# Nanobody substitutions against a Bacteroidota DUF1573 domain-containing protein

The target is a DUF1573 domain-containing protein from Bacteroidota.

Target sequence: MKKILFIALSLTVLFACDNKQKEGHKDENELAEELRPTADKFPVMKFDRSVVDFGKITEGDTVFHTFKFTNTGNIPLVLSAVNASCGCTTPEWTNEPVEPGKSGYIKVKFNSKYKEGKLQKTVTAYANTLPPDNTVSFKVEVLKKPVQ

Starting nanobody, numbered sequentially along the chain: QVQLVESGGGSVQAGGSLRLSCVASGDLSGDVIFGWFRQAPGKEREGVAALFRSDGSTYYADSVKGRFTVSLDNAKNTVYLQMNSLKPEDTALYYCAAYVIRGRGRGNSDVAKYWGQGTQVTVSA

Structure prediction before any mutation:
Amino acid sequence: MKKILFIALSLTVLFACDNKQKEGHKDENELAEELRPTADKFPVMKFDRSVVDFGKITEGDTVFHTFKFTNTGNIPLVLSAVNASCGCTTPEWTNEPVEPGKSGYIKVKFNSKYKEGKLQKTVTAYANTLPPDNTVSFKVEVLKKPVQ
Amino acid sequence: QVQLVESGGGSVQAGGSLRLSCVASGDLSGDVIFGWFRQAPGKEREGVAALFRSDGSTYYADSVKGRFTVSLDNAKNTVYLQMNSLKPEDTALYYCAAYVIRGRGRGNSDVAKYWGQGTQVTVSA
């Protein structure tokens, strides 16, 4: 009944009252506001195109692509790291916070030397999103180099 | 190299609370992102909450905002998930994850991802 409700509020008030200084108390409106859920604040990493097909290339070719994303959330989006599939990319990416409504990029580089056949490679961006890992990919078919 | 061990799962009635713990051990050098994920039967694993060790910032799925709180005790390398106002749809196997980021520059970042074994949470109507 009323005691259960007060126990929950008391825990919040006790935590808020444990200050090291002699500052004042919180009134009822401040306590109610602290008990409300925080406004939904998170970035959203939305890629223009999350899968790209480079088609057919010749062994030894180097292919570049830029994955563009837009922050469709309501707080700045920050990339912490970018990781690519083994042996194929050297990503360069936006280091600055991406403000709501603005765009960032992830550059990928694929070197096809010593590769052949149909390949699919992934690039993962780690950001202040949930989940933190955001994956894009590309497909490519590498044809053997003609004998000289 | 990094081990994560979850505990604190169990059965509870709707409206109840549980607190999950995730003890991390091993090489946690670098930037670390801790995550809680869950997987209900027949569904894909989904992110529930994340905590960035670098600045203490936290992020939540819409379905749990205001009910779940993620926190870190740095001295114990233990990540917690406080789950309040539990609903039957919160029933799932809950996993702790760690994204350990080592080195950063123009090339690939060195990121290792670790998972715990999972702890079951069951919420009855």
């Amino acid at each position: 009944m009323k005691k259960i409700l007060f126990i929950a509020l008391s825990l919040t008030v006790l935590f808020a009252c444990d200050n090291k200084q002699k500052e004042g108390h919180k009134d009822e409106n401040e306590l109610a506001e602290e008990l409300r859920p925080t406004a939904d604040k998170f970035p959203v990493m939305k890629f223009d195109r999350s899968v790209v097909d480079f088609g057919k290339i010749t062994e030894g070719d180097t292919v570049f692509h830029t994955f563009k994303f837009t922050n469709t959330g309501n707080i700045p989006l920050v990339l912490s790291a970018v990781n690519a599939s083994c042996g194929c990319t050297t990503p360069e990416w936006t280091n600055e916070p991406v403000e709501p409504g603005k765009s960032g990029y992830i550059k990928v580089k694929f070197n096809s030397k010593y590769k052949e056949g149909k390949l699919q490679k992934t690039v993962t961006a780690y950001a202040n999103t949930l989940p933190p890992d955001n994956t894009v990919s590309f497909k490519v078919e590498v044809l053997k180099k003609p004998v000289q | 190299q990094v081990q994560l061990v979850e505990s604190g799962g169990g059965s509870v009635q709707a409206g109840g609370s549980l607190r999950l713990s995730c003890v991390a051990s091993g090489d946690l050098s670098g930037d670390v992102i801790f995550g809680w994920f869950r997987q209900a039967p027949g569904k894909e694993r989904e992110g529930v909450a994340a905590l960035f060790r670098s600045d203490g910032s936290t992020y939540y799925a819409d379905s749990v905002k205001g009910r779940f709180t993620v926190s870190l005790d740095n001295a114990k390398n233990t990540v917690y998930l406080q789950m309040n106002s539990l609903k039957p749809e919160d029933t799932a196997l809950y996993y702790c994850a760690a994204y350990v980021i080592r080195g950063r520059g123009r090339g690939n970042s060195d990121v290792a991802k670790y998972w715990g074994q999972g702890t079951q949470v069951t919420v009855s109507a």

Every structure and effect here is a prediction, and none rests on a binding measurement.

## F52Q, Y99H and V111F

With F52Q in CDR2 and Y99H and V111F in CDR3, predicted binding falls sharply below that of the starting design. Originally, F52 rests against target A127 and N128, and V111 against target Y126. Y99 contacts target Y126 and P132 and hydrogen bonds to D133. The variant has no reliable binding pose. Lost aromatic packing or crowding near Y126 could be responsible.

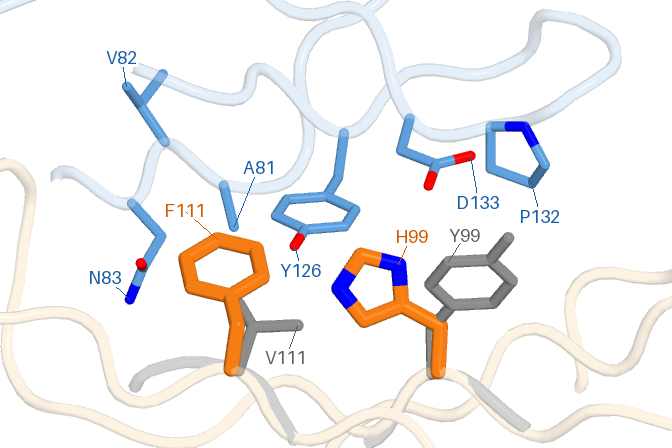
Y99H and V111F on the earlier pose near target Y126, P132 and D133, with old side chains gray, new ones orange and target residues blue. These views use one predicted model apiece and draw its polar contacts as dashes; the text counts only contacts that most of the models share.

## R106K, G107V and N108Y

Making R106K, G107V and N108Y in CDR3 has a strongly negative predicted effect. In the starting design, R106 and G107 only graze target T90, while N108 hydrogen bonds to the backbone of target A84. The variant cannot be placed with confidence. Bulkier residues may distort the loop, but their effects are inseparable here.

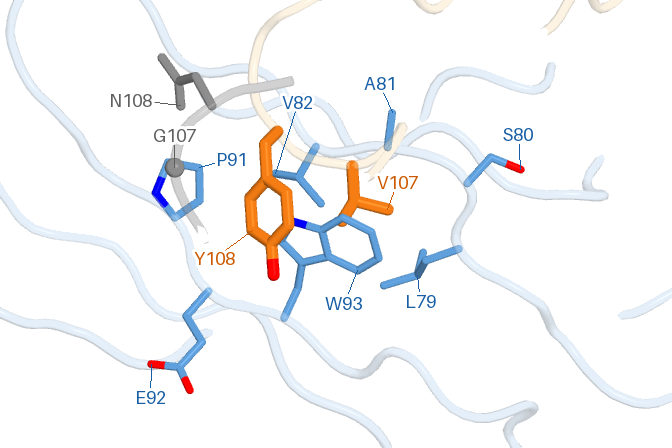
N108Y and G107V on the earlier pose, with target L79 to V82 and P91 to W93.

## F52L, R104L and S109V

The variant with F52L, R104L and S109V is predicted to bind far more weakly, and its position on the target is uncertain. It replaces the ring beside target N128 and the arginine lying against target W93. S109 originally hydrogen bonds to the backbone of target V82 through both main chain and side chain. Valine has no hydroxyl for the latter, which may contribute.

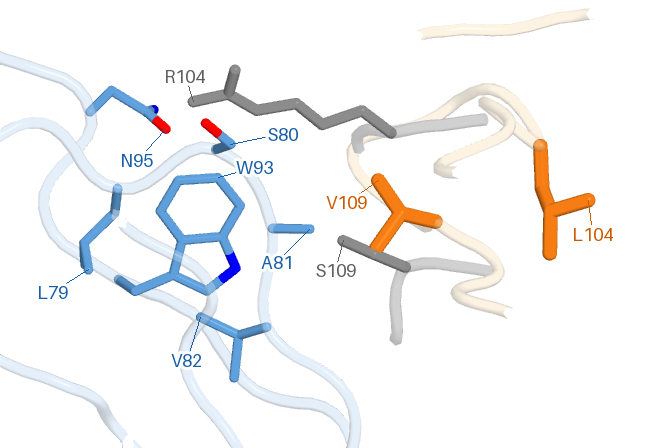
S109V and R104L on the earlier pose, near target A81, V82 and W93.

## Y59M and G107Y

With Y59M in CDR2 and G107Y in CDR3, predicted binding is improved. M59 gives up the tyrosine's hydrogen bond to target N128 but lies against F42, P43, N128 and T129, where a flexible, nonpolar chain plausibly fits well. Y107 contacts target T89 and forms a main-chain hydrogen bond with T90, which the glycine only brushed.

Either substitution could supply the gain. Both carry forward in the best design so far.

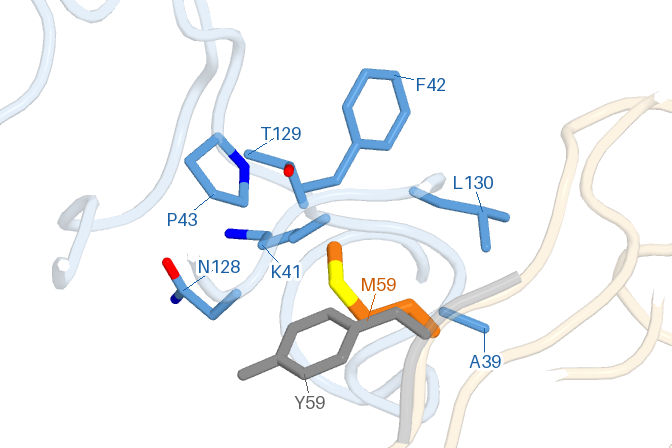
Y59M among target F42, P43, N128 and T129.

## V111M

On its own, V111M is predicted to weaken binding greatly. The CDR3 valine sits against target Y126, and with methionine no dependable pose emerges. Both are hydrophobic, so I infer that this site depends on valine's particular size and shape.

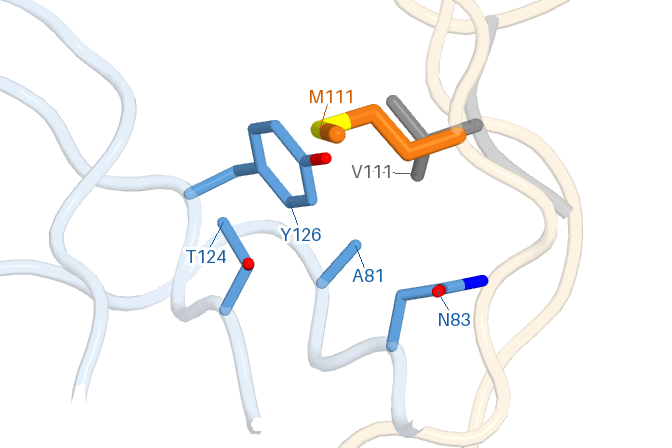
V111M on the earlier pose, beside target N83 and Y126.

## Y107I, S109K and K113I

Together, Y107I, S109K and K113I in CDR3 are expected to hurt binding. I107 contacts target P91 in place of T89 and T90. K109 still touches target A81 but lacks the serine's hydrogen bonds to V82 and N83. I113 cannot keep the salt bridge to target D133 and only grazes Y126.

As the nanobody shifts, R106 reaches target N95, but R104 and N108 lose their bonds to the backbone of target S80 and A84. The loss of polar anchoring probably outweighs the new packing.

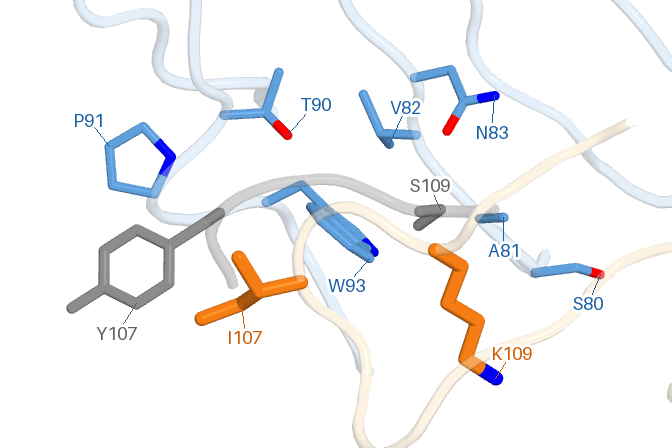
S109K and Y107I near target A81, V82, T90 and P91.

## T58W and V111I

Pairing T58W in CDR2 with V111I in CDR3 greatly reduces predicted binding and leaves no trustworthy pose. Beforehand, the T58 backbone hydrogen bonds to target T38, and V111 meets target Y126. Isoleucine adds just one carbon, so the result would fit a tight site at 111, but the large tryptophan could equally be the cause.

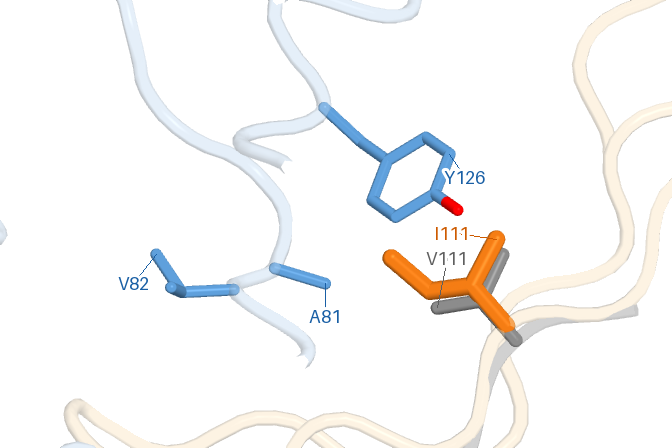
V111I on the earlier pose, with target A81, V82 and Y126.

## I33F

The CDR1 substitution I33F has a negative predicted effect. Isoleucine contacts target P132, whereas phenylalanine also reaches S80, A127 and N128. However, the pose shifts, F52 leaves target A127, and S109 loses its hydrogen bonds to target V82. The ring seems to win its extra contacts by displacing more useful ones elsewhere.

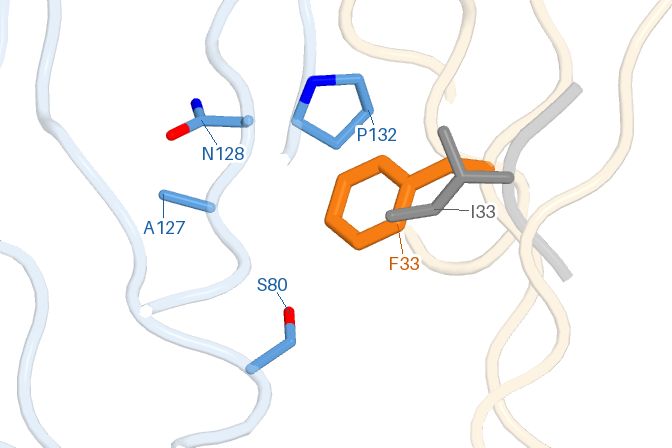
I33F with target S80, A127, N128 and P132.

## R106P, Y107S and V111A

For R106P, Y107S and V111A, predicted binding is much reduced, with no clear pose. R106 makes only glancing contact with target T90 and P91, but proline could constrain CDR3. The other two substitutions shrink side chains that meet target T89 and Y126. Any of these could matter.

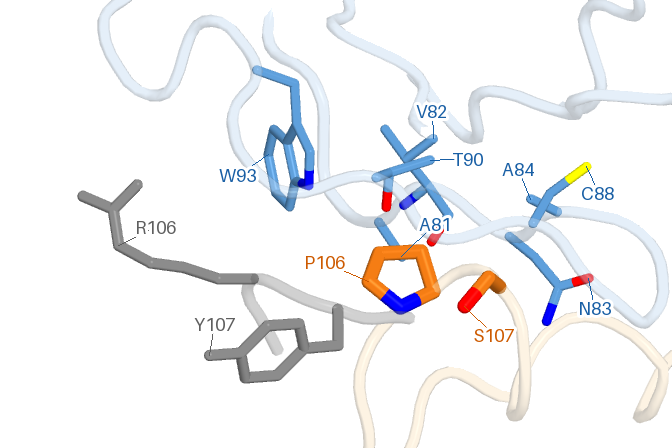
R106P and Y107S on the earlier pose, near target A81 to A84, T90 and W93.

## R106K and V111A

Combining R106K and V111A is predicted to weaken binding substantially. K106 has no lasting contact with the target, and A111 merely skims target N83 and Y126. In the shifted pose, I101 gains target Y126, but S109 leaves A81 and framework K65 leaves A39. Framework D62 also approaches target D40, another negative charge.

Alanine probably underfills the valine's site, although R106K prevents a firm assignment.

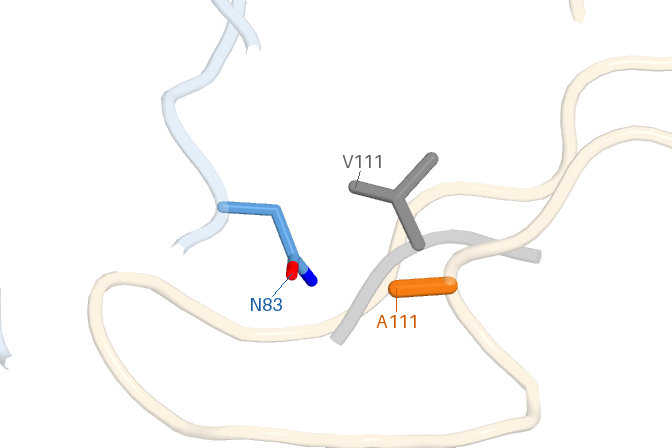
V111A beside target N83, with the old binder laid onto the new pose.

## R106W and Y107T

The CDR3 pair R106W and Y107T is expected to hurt considerably. Tryptophan adds bulk where arginine brushes target T90 and P91, and threonine removes the ring lying against target T89. The prediction settles on no convincing pose, so it cannot show whether the main-chain bond from 107 to T90 survives.

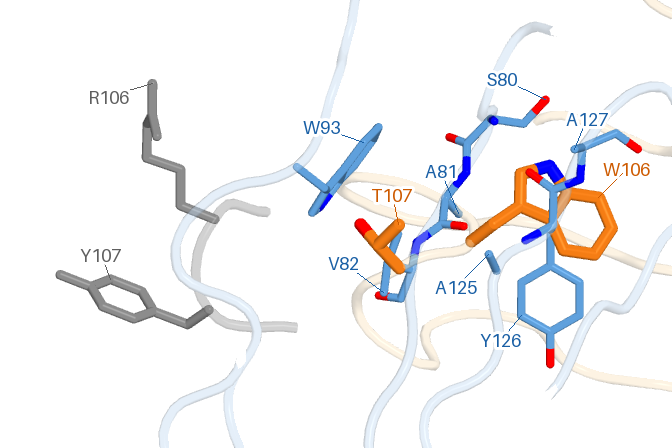
R106W and Y107T on the earlier pose, with target S80 to V82, W93 and A125 to A127.

## F52Y, R104M and Y107V

With F52Y, R104M and Y107V, the predicted effect is strongly negative and the pose is unresolved. F52Y adds a hydroxyl to the ring facing target A127 and N128. Methionine cannot reproduce the R104 side-chain bond to the backbone of target S80, and valine offers target T89 less surface than Y107 does. Which matters most is unclear.

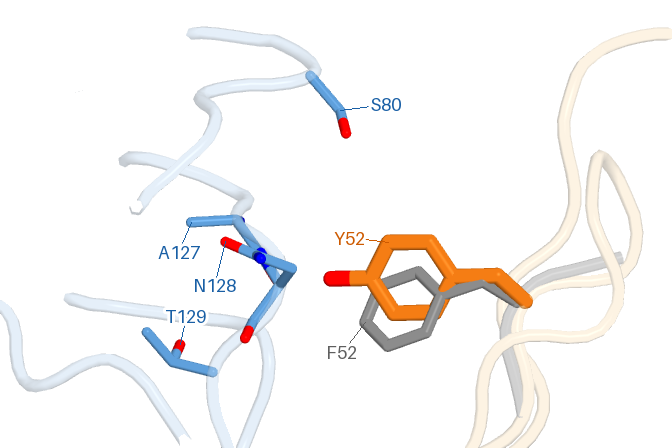
F52Y on the earlier pose, near target A127, N128 and T129.

## L51Y, S54A and G103R

Adding L51Y and S54A in CDR2 and G103R in CDR3 is predicted to strengthen binding. Positions 51 and 54 make no persistent target contact before or after. Unlike the glycine, R103 hydrogen bonds to the backbone of target S80, a natural job for a long side chain rich in hydrogen-bond donors.

The pose shifts, bringing Y107 against target P91 and E92 and its backbone into a hydrogen bond with W93. Meanwhile F52 loses target A127, M59 loses N128, and K65 loses its bond to A39. R103 is the most visible explanation, but indirect effects from CDR2 remain possible. All three substitutions join the best design so far.

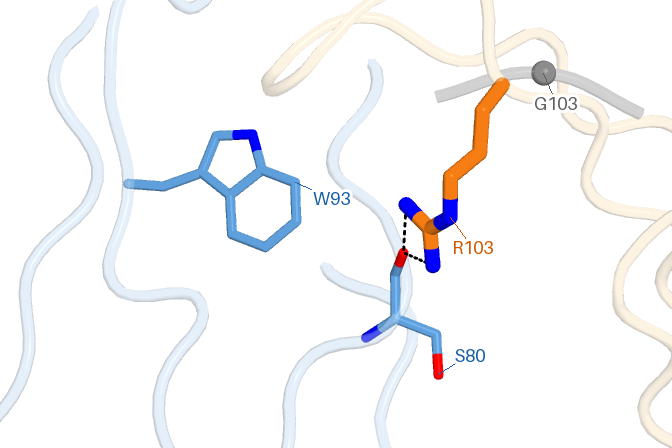
G103R with target S80 and W93.

## F52W and Y99R

The variant carrying F52W and Y99R is predicted to bind much more weakly. F52W enlarges the ring beside target N128. Arginine at 99 might pair with target D133, but it replaces a tyrosine that already hydrogen bonds there while contacting Y126 and P132. No credible pose remains to show such a pairing.

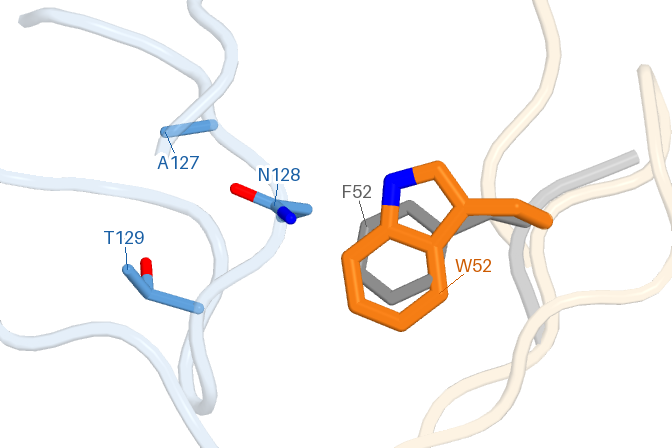
F52W on the earlier pose, near target A127, N128 and T129.

## A50T

For A50T in CDR2, the predicted effect is positive. Alanine hardly reaches target L130, while threonine sits against target P132. Elsewhere, K65 gains a hydrogen bond to the backbone of target K41, the Y107 backbone bonds to T90, and N108 bonds to the T90 backbone. The slightly larger side chain likely fills spare room and settles the interface. T50 is kept.

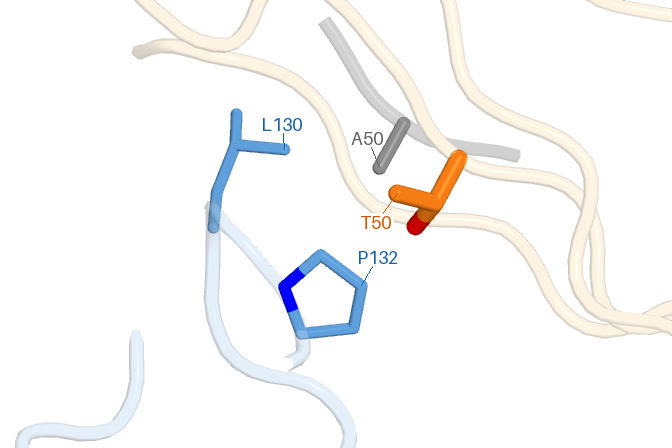
A50T next to target L130 and P132.

## I33L, R106N and V111F

With I33L, R106N and V111F, predicted binding drops steeply and the pose becomes unreliable. I33L reshapes the contact with target P132, and R106N shortens a residue that grazes target W93 and N95. V111F puts a ring where valine meets target N83 and Y126. That fits the sensitivity seen with V111M, though the others may contribute.

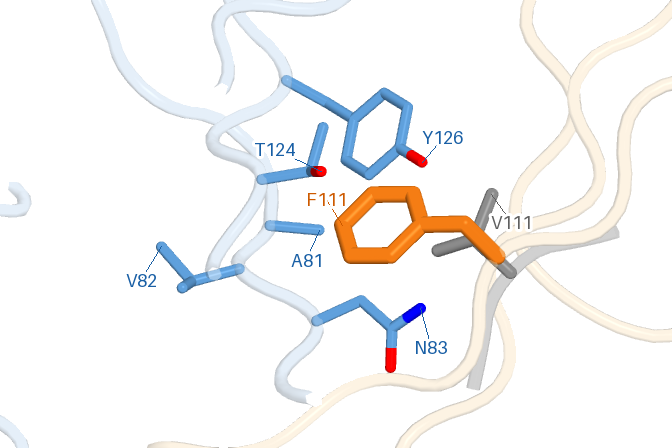
V111F on the earlier pose, beside target N83 and Y126.

## What this target wants from a binder

The best design overall carries A50T, L51Y, S54A, Y59M, G103R and G107Y. It has a confidently modelled interface and is predicted to bind far more tightly than the starting nanobody.

Final sequence: QVQLVESGGGSVQAGGSLRLSCVASGDLSGDVIFGWFRQAPGKEREGVATYFRADGSTMYADSVKGRFTVSLDNAKNTVYLQMNSLKPEDTALYYCAAYVIRRRGRYNSDVAKYWGQGTQVTVSA

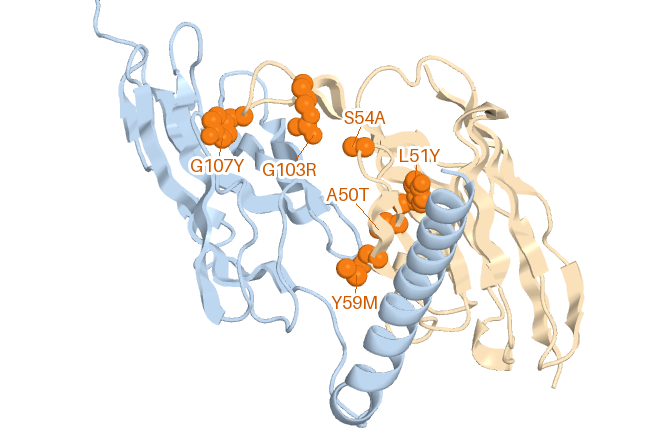
The final complex, with the target pale blue, the binder pale orange and side chains that differ from the start as orange spheres.

The predictions favor closely fitted side chains around target Y126, P131 and P132. Binder I33 and T50 meet P132, framework F37 meets P131, and V111 lies against N83 and Y126. Y99 combines aromatic packing with a hydrogen bond to target D133, which also forms a salt bridge with binder K113. Nearby, F52 and the flexible M59 cover target N128 and P43.

They also favor polar bonds to the target's backbone: binder R103 to S80, S109 to V82, N108 to T90 and K65 to K41. Binder Y107 bonds to T90 and W93 through its main chain while lying against P91 to W93. Much of this support comes from grouped substitutions or unchanged contacts, so individual contributions are uncertain.

The clearest things to avoid are methionine at binder position 111 and phenylalanine at 33, each predicted to weaken binding on its own. Every other variant that replaces V111, F52, Y99, R106 or Y107 also fares worse, though always with accompanying substitutions. Added bulk is favored where there appears to be room, as at 50, provided the CDR3 hydrogen bonds survive.